The target was an HTH araC/xylS-type domain-containing protein from Bacteroidota.

Target sequence: MSVFIILIGYFGLKQKEIFIQYPDSSIEYVTEPKPKYSGVVMKETDAKKYVSKIRSFMSNEKPYLDANLSLPGLAEKLNIPSHHLSRVINEQFNVNFFDFVNQYRVDEVKSRMDNPEFENLTILGIAFDCGFNTKSAFNRVFKKLTGFTPSEYKKQL

Starting minibinder sequence: DHSIKYIIHFLLHENIPLKRYLKENPENADEMQNFFYKQLKGKDTPAGKAFDIIMKEADDDDDPEMLKIYVILLFDAYVIELIENQ

Backbone model:
């Protein structure tokens, strides 16, 4: 028992350290133009169809509530190649993937703060339910995207 | 199920105070808060009520040094909940 706990704890600490390293991350644009996929060139009409599909999916299924959402995972759910999804997010939404997802998460937090159904939850509890993994990442992202700390924002409601 | 759960139960098994652990591993406090939230939210027990109070106090406190104190208190609530469920 104790030996397994020590080994698992050690590996878990390393894994967690990697996950925490870039909470506000300067996510690089996905730049895979050379692979043997057909998506190297994307027509503007196809891009607008993807934008509509992406917006609808985000609104209806709310995949951003999953703290583990990834670009490949979202692309799979949308049935779009990952590099097409990355390109559409960068070119049509003018953000990287993390900022794209985090904007939806922040908007959901703001919505819940102003909703009586959630009045008994703490701000941090709402953030955890909306897909943020840590208080520090949530506070940084929320202030970056709204200009206010979460507490400041809630007070002006 | 993951590293935070194993760390917490390791500390309990070895009787190591969380305060001492966080002195050497301050970066883990942030993720422990989410773990305790997921374990204790919605509990209608004395530990769950203590958790609610601690979370409300932490919600109004942006001091990063206080994060460790709230996490230690959340750990105590979690231990009480574990004991009461045996």

All structures and binding outcomes described here were computed, and none was measured.

## Step 1: p.Lys38His

The starting design served as the first reference. Its Lys38, in helix 3, had no lasting contact with the target and was replaced by histidine. The variant ranked better and became the reference. In a shifted pose, His38 rested against target Phe128, and binder Asn34 gained a hydrogen bond to the backbone of target Phe132. A compact ring probably suited the aromatic neighbor better than a flexible, charged chain.

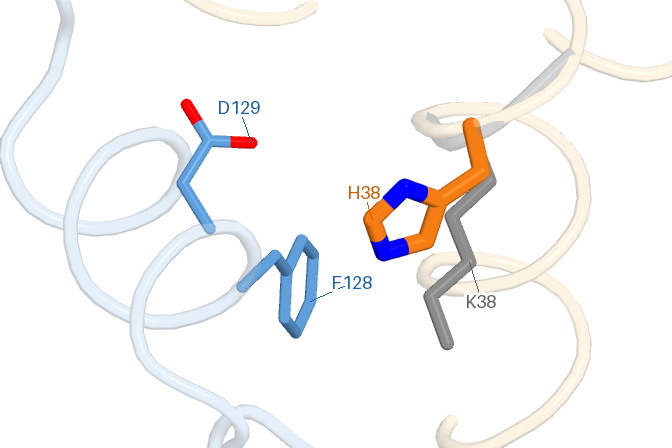
The p.Lys38His replacement beside target Phe128 and Asp129, with the old side chain gray, the new one orange and target residues blue. Only one of the repeated predictions is pictured each time, with dashes for its possible hydrogen bonds; the text goes by what most predictions agree on, which may be fewer bonds.

## Step 2: p.Tyr70Trp

Tryptophan replaced Tyr70, a residue of binder helix 5 that did not consistently touch the target. Predicted binding was reduced, and the reference was kept. Trp70 made no regular contact either, although the pose shifted, so the contacts did not explain the loss.

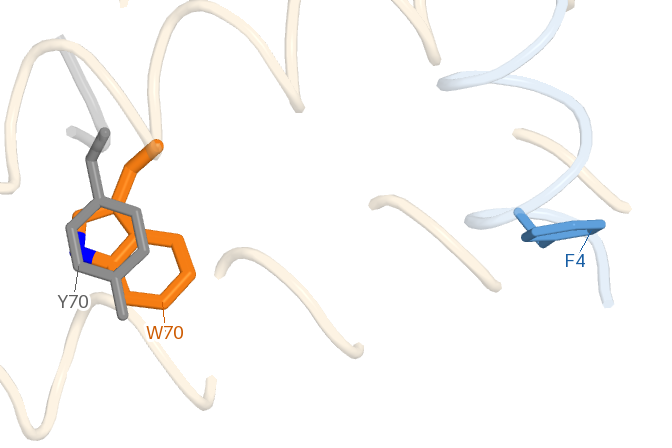
The p.Tyr70Trp replacement, shown with target Phe4.

## Step 3: p.Asp30Asn and p.Ile80Val

Binder Asp30, in helix 3, lay against target Thr134 and hydrogen-bonded to target Ser136 and the Lys135 backbone. It became asparagine, while Ile80, outside the interface in helix 5, became valine. The pair ranked far worse and was discarded. The binder could no longer be placed reliably on the target. Asparagine keeps the shape of aspartate without its charge, which may have weakened those hydrogen bonds, but a contribution from Val80 could not be excluded.

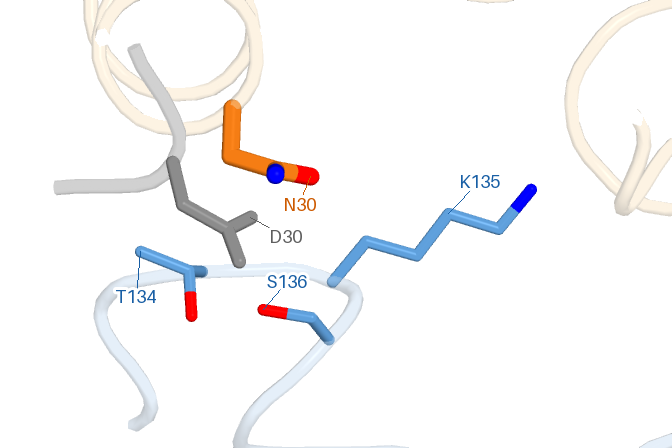
The p.Asp30Asn replacement with target Thr134, Lys135 and Ser136.

## Step 4: p.Asp30Glu and p.Phe51Leu

The same Asp30, facing target residues 134 to 136, was lengthened to glutamate. Binder Phe51, in helix 4 and without persistent target contact, became leucine. This variant outperformed the reference in silico by a wide margin, and both replacements were carried forward.

Glu30 still met target Thr134 and bonded to both the side chain and backbone of Ser136, but no longer to the Lys135 backbone. As the pose shifted, binder His38 gained a hydrogen bond to the backbone of target Phe128, binder Met55 reached that same residue, and binder Lys56 met target Thr122. Binder Gln33 and Asp59 parted from target Leu124 and Ile123, respectively. The longer acid or repacking around Leu51 could have reseated the helices, and the two effects were not separated.

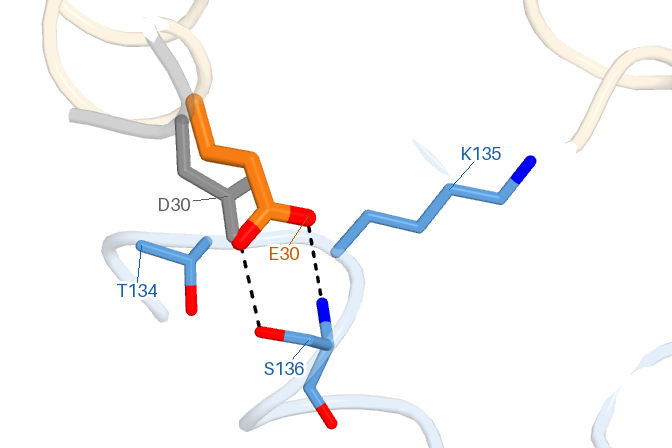
The p.Asp30Glu replacement with target Thr134, Lys135 and Ser136.

## Step 5: p.Gln33Ala and p.Asn34Arg

In binder helix 3, Gln33 became alanine and Asn34 became arginine. Both had touched target Phe128, and Asn34 had also contacted target Asn133 and bonded to the Phe132 backbone. The change was predicted to destabilize the complex severely and was dropped. No dependable binding geometry emerged. Arginine may have been too long for the asparagine site, or alanine too small to cover the target's ring.

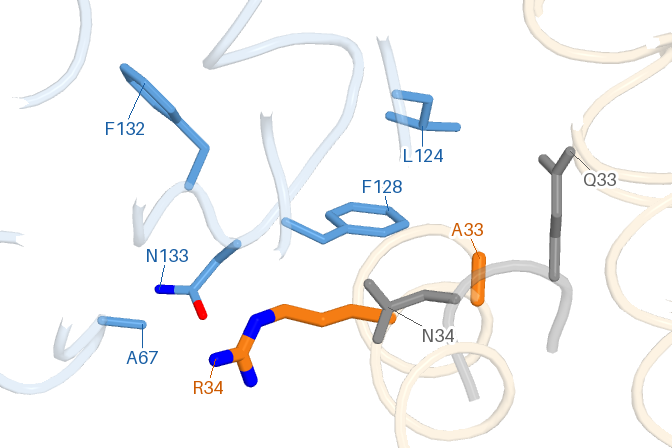
The p.Gln33Ala and p.Asn34Arg replacements with target residues including Phe128, Phe132 and Asn133.

## Step 6: p.Lys41Leu

Lys41, in the binder loop after helix 3, formed a salt bridge with target Asp129 and was changed to leucine. Predicted binding fell sharply, so lysine stayed. The variant's position on the target was uncertain. Leucine cannot pair with a carboxylate, making loss of the salt bridge the likely cause.

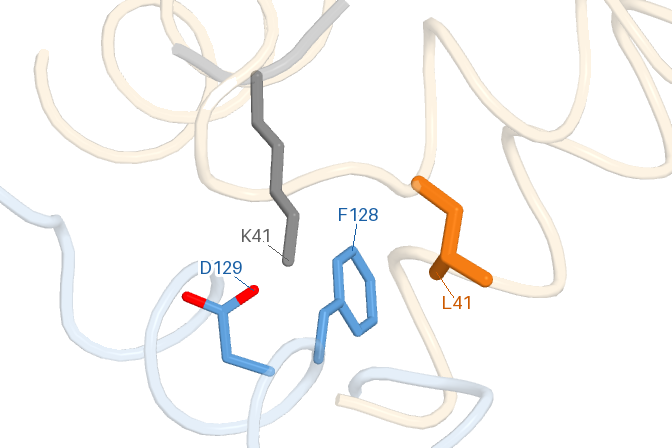
The p.Lys41Leu replacement with target Phe128 and Asp129.

## Step 7: p.His2Trp and p.Tyr37Lys

Binder Tyr37, in helix 3, lay across target Gly125, Phe128 and Asp129, with hydrogen bonds to Asp129 and the Gly125 backbone. It became lysine, while His2, a binder loop residue with no regular target partner, became tryptophan. The variant underperformed heavily in silico and was set aside. It yielded no trustworthy pose. Although lysine could in principle pair with the target's aspartate, it lacks tyrosine's flat ring and rigidly held hydroxyl. That loss seemed the likelier cause, though Trp2 was not tested alone.

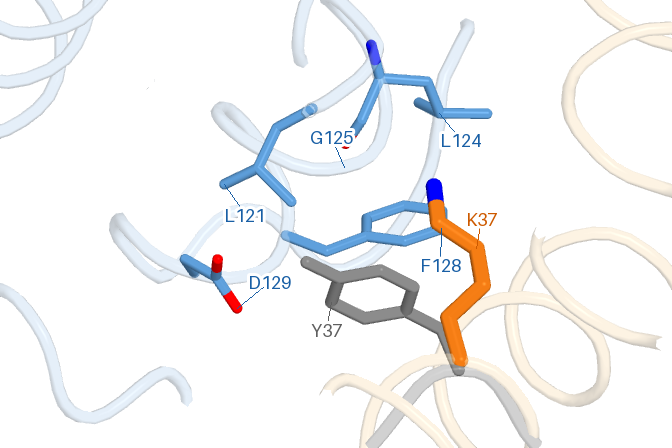
The p.Tyr37Lys replacement with target residues including Gly125, Phe128 and Asp129.

## Step 8: p.Lys41Arg

Arginine replaced binder Lys41, the salt-bridge partner of target Asp129. The result ranked far worse, and the reference stood. Arg41 still formed the bridge, in a shifted pose, so positive charge alone was apparently insufficient. The larger guanidinium group may have imposed a less favorable geometry, but the contacts revealed no clear defect.

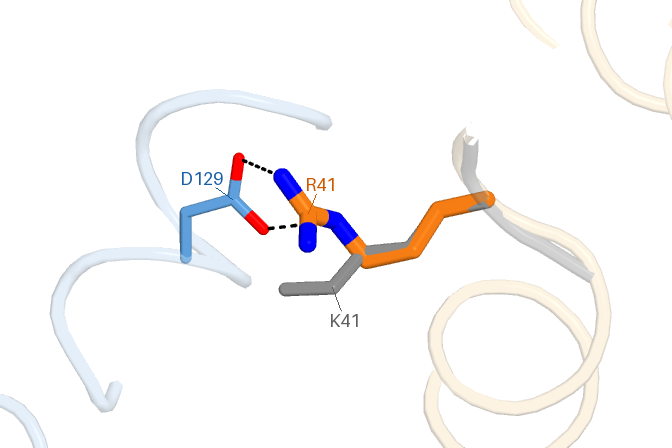
The p.Lys41Arg replacement with target Asp129.

## Step 9: p.Glu31Asp and p.Ala58Tyr

Binder Glu31, in helix 3, only grazed target Asn133 and Thr134, while Ala58, in helix 4, bonded through its backbone to target Lys135. They became aspartate and tyrosine. The pair was expected to reduce affinity greatly and was not retained. Asp31 brushed target Thr134, and Tyr58 kept the backbone bond while adding packing against target Leu124 and Lys135. The binder adopted a different pose, however, perhaps to accommodate the ring. Neither replacement could be blamed individually.

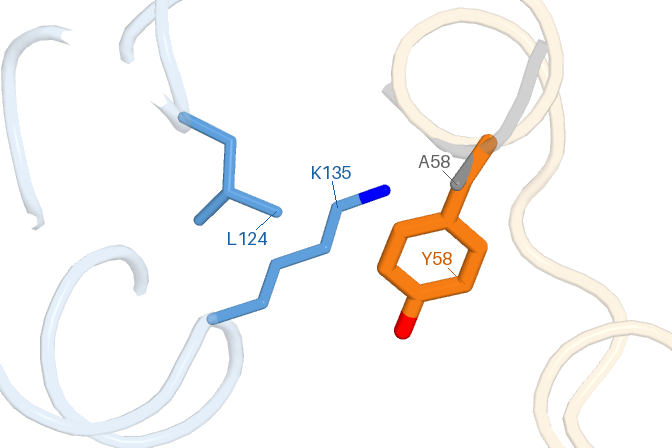
The p.Ala58Tyr replacement with target Leu124 and Lys135.

## Step 10: p.Glu30Asp and p.Gln33Met

Binder Glu30, which engaged target Thr134 and Ser136, reverted to aspartate, and binder Gln33, which leaned on target Phe128, became methionine. Predicted binding was essentially unchanged, and the reference was kept. In a different pose, Asp30 retained those partners and added packing and a backbone hydrogen bond at target Lys135, while Met33 still covered target Phe128. Unless opposing effects cancelled, position 30 accepted either acid and position 33 did not require an amide.

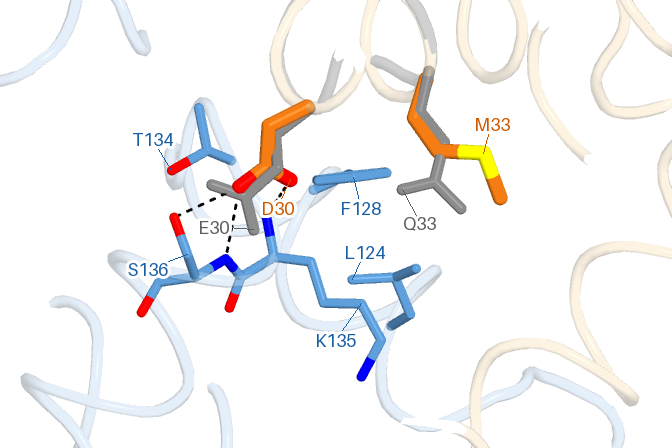
The p.Glu30Asp and p.Gln33Met replacements with target Leu124, Phe128, Thr134, Lys135 and Ser136.

## Step 11: p.Asp1Gln and p.Glu30Met

Asp1, at the binder's N terminus and outside the interface, became glutamine. Methionine replaced Glu30, the hydrogen-bond partner of target Ser136. The variant ranked far below the reference and was rejected. No well-defined complex was predicted. Methionine has roughly the reach of glutamate but accepts hydrogen bonds poorly, a plausible explanation, although the terminal change may have contributed.

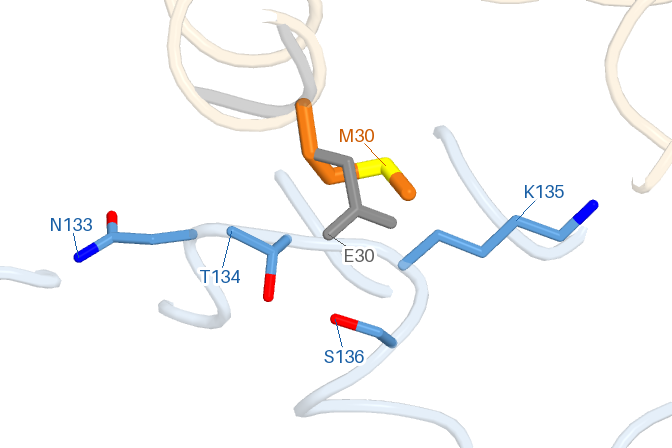
The p.Glu30Met replacement with target Asn133, Thr134, Lys135 and Ser136.

## Step 12: p.Lys56Thr and p.Asp61Lys

Binder Lys56, in helix 4, rested on target Thr122 and became threonine. Asp61, in the following loop, lightly contacted target Lys135 and became lysine. Together they were predicted to destabilize the complex strongly, and neither was kept. The binding arrangement was too uncertain to interpret. The charge reversal may have repelled target Lys135, and the shorter threonine may have lost packing.

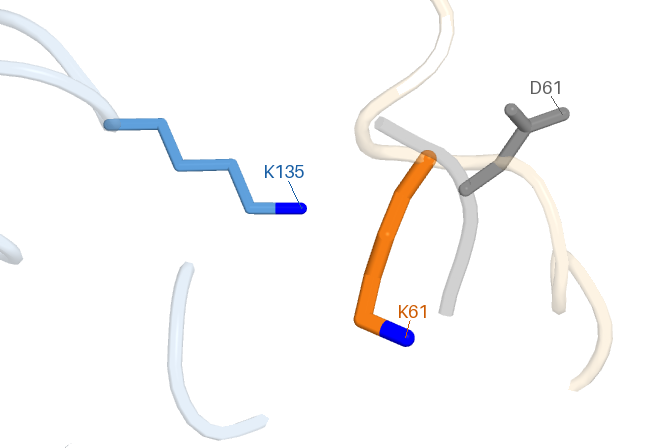
The p.Asp61Lys replacement with target Lys135.

## Step 13: p.Glu30Lys and p.Glu31Asn

Lysine replaced binder Glu30 at its contact with target Thr134 and Ser136, and asparagine replaced binder Glu31, which skimmed target Asn133 and Thr134. Predicted binding was greatly reduced, leaving the reference in place. No reliable pose was found. The pair removed both acids and put a positive charge near target Lys135, and lysine could not accept the serine's hydrogen bonds. Any of these effects could have mattered.

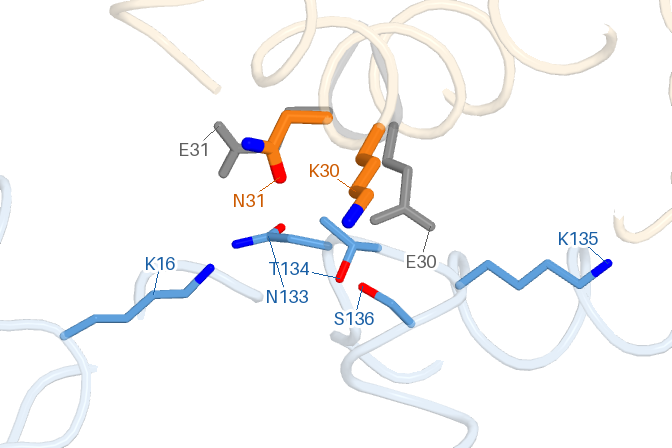
The p.Glu30Lys and p.Glu31Asn replacements with target Lys16 and Asn133 through Ser136.

## Step 14: p.Asp1Ser and p.His38Lys

Binder Asp1, which lacked a target partner, became serine. His38, which lay against target Phe128 and bonded to its backbone, reverted to lysine. The variant underperformed in silico and was not adopted. Lys38 kept both interactions, and Ser1 grazed target Asn68. With a shift in pose, binder Asn34 gained a bond to the target Asn133 backbone, while binder Lys56 left target Thr122. Together with step 1, this suggested that histidine's advantage lay in how it fitted, since lysine could make the same contacts.

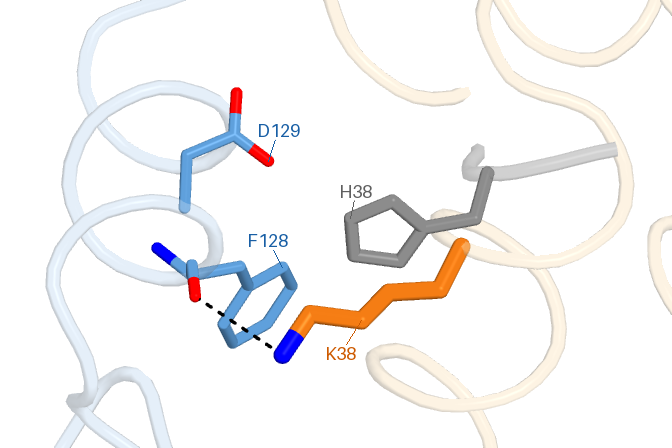
The p.His38Lys replacement with target Phe128 and Asp129.

## Step 15: p.Asn34Leu

Binder Asn34, which touched target Phe128 and Asn133 and bonded to the Phe132 backbone, became the similarly sized leucine. This was expected to reduce affinity substantially, so asparagine remained. Leu34 preserved the packing but lost the hydrogen bond. The pose shifted, separating binder His38 and Lys56 from target Phe128 and Thr122, although binder Asp59 regained target Ile123. The amide's bond probably helped hold helix 3 in register.

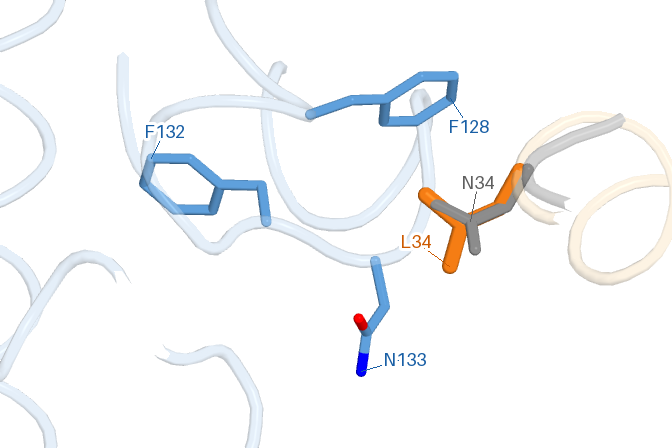
The p.Asn34Leu replacement with target Phe128, Phe132 and Asn133.

## Step 16: p.Glu30Ile and p.Lys41His

Binder Glu30, bonded to target Ser136, became isoleucine, and binder Lys41, paired with target Asp129, became histidine. The combination ranked far worse and was discarded. Its placement on the target could not be established. Isoleucine has no polar side-chain group, and histidine is short and mostly neutral, so both polar anchors were probably compromised, in unknown proportions.

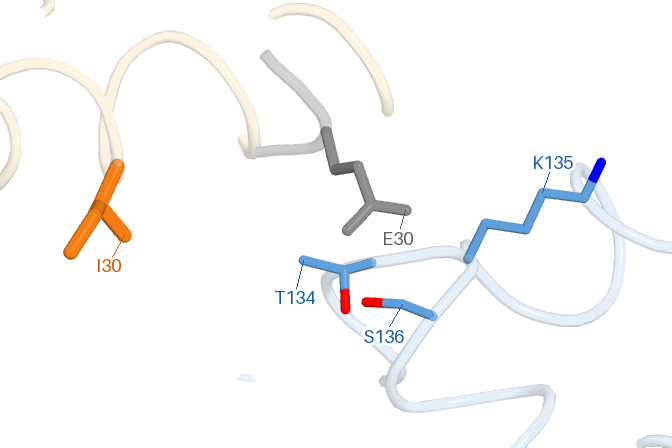
The p.Glu30Ile replacement with target Thr134, Lys135 and Ser136.

## The final design and the target's preferences

The best design was the reference established in step 4. It carried p.Asp30Glu, p.Lys38His and p.Phe51Leu, ranked far better than the start, and had a confidently predicted interface.

Final sequence: DHSIKYIIHFLLHENIPLKRYLKENPENAEEMQNFFYHQLKGKDTPAGKALDIIMKEADDDDDPEMLKIYVILLFDAYVIELIENQ

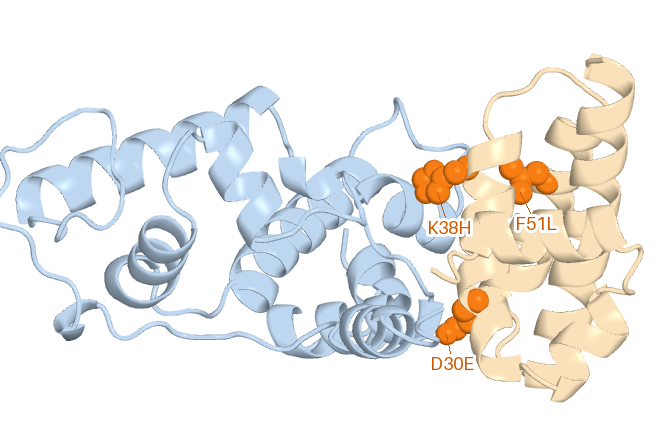
The whole final complex, with the target pale blue, the binder pale orange and side chains that differ from the start as orange spheres.

The predictions favored a binder that surrounded target Phe128 and secured that packing with polar contacts on either side. Binder Gln33, Asn34, Tyr37, His38 and Met55 all met this residue. The preferred side chains were a small amide at 34 for the target Phe132 backbone, tyrosine at 37 for target Gly125 and Asp129, and histidine over lysine at 38, while position 33 appeared to tolerate methionine. On the flanks, the predictions favored an acid at binder position 30 for target Ser136 and specifically lysine at 41 for target Asp129.

Binder helix 4 and the following loop completed the interface. Met55, Lys56 and Asp59 covered target Thr122 and Leu124, while binder Asp62 and the backbones of Ala58 and Asp59 held target Lys135. Binder Leu51 accompanied the large predicted gain without a direct contact, and its own contribution remained unresolved.

The clearest changes to avoid, each tested alone, were leucine at binder position 34, leucine or arginine at 41, and tryptophan at 70. Paired replacements also argued, less directly, against a neutral or positive residue at 30, lysine at 37 or 61, and a bulky ring at 58.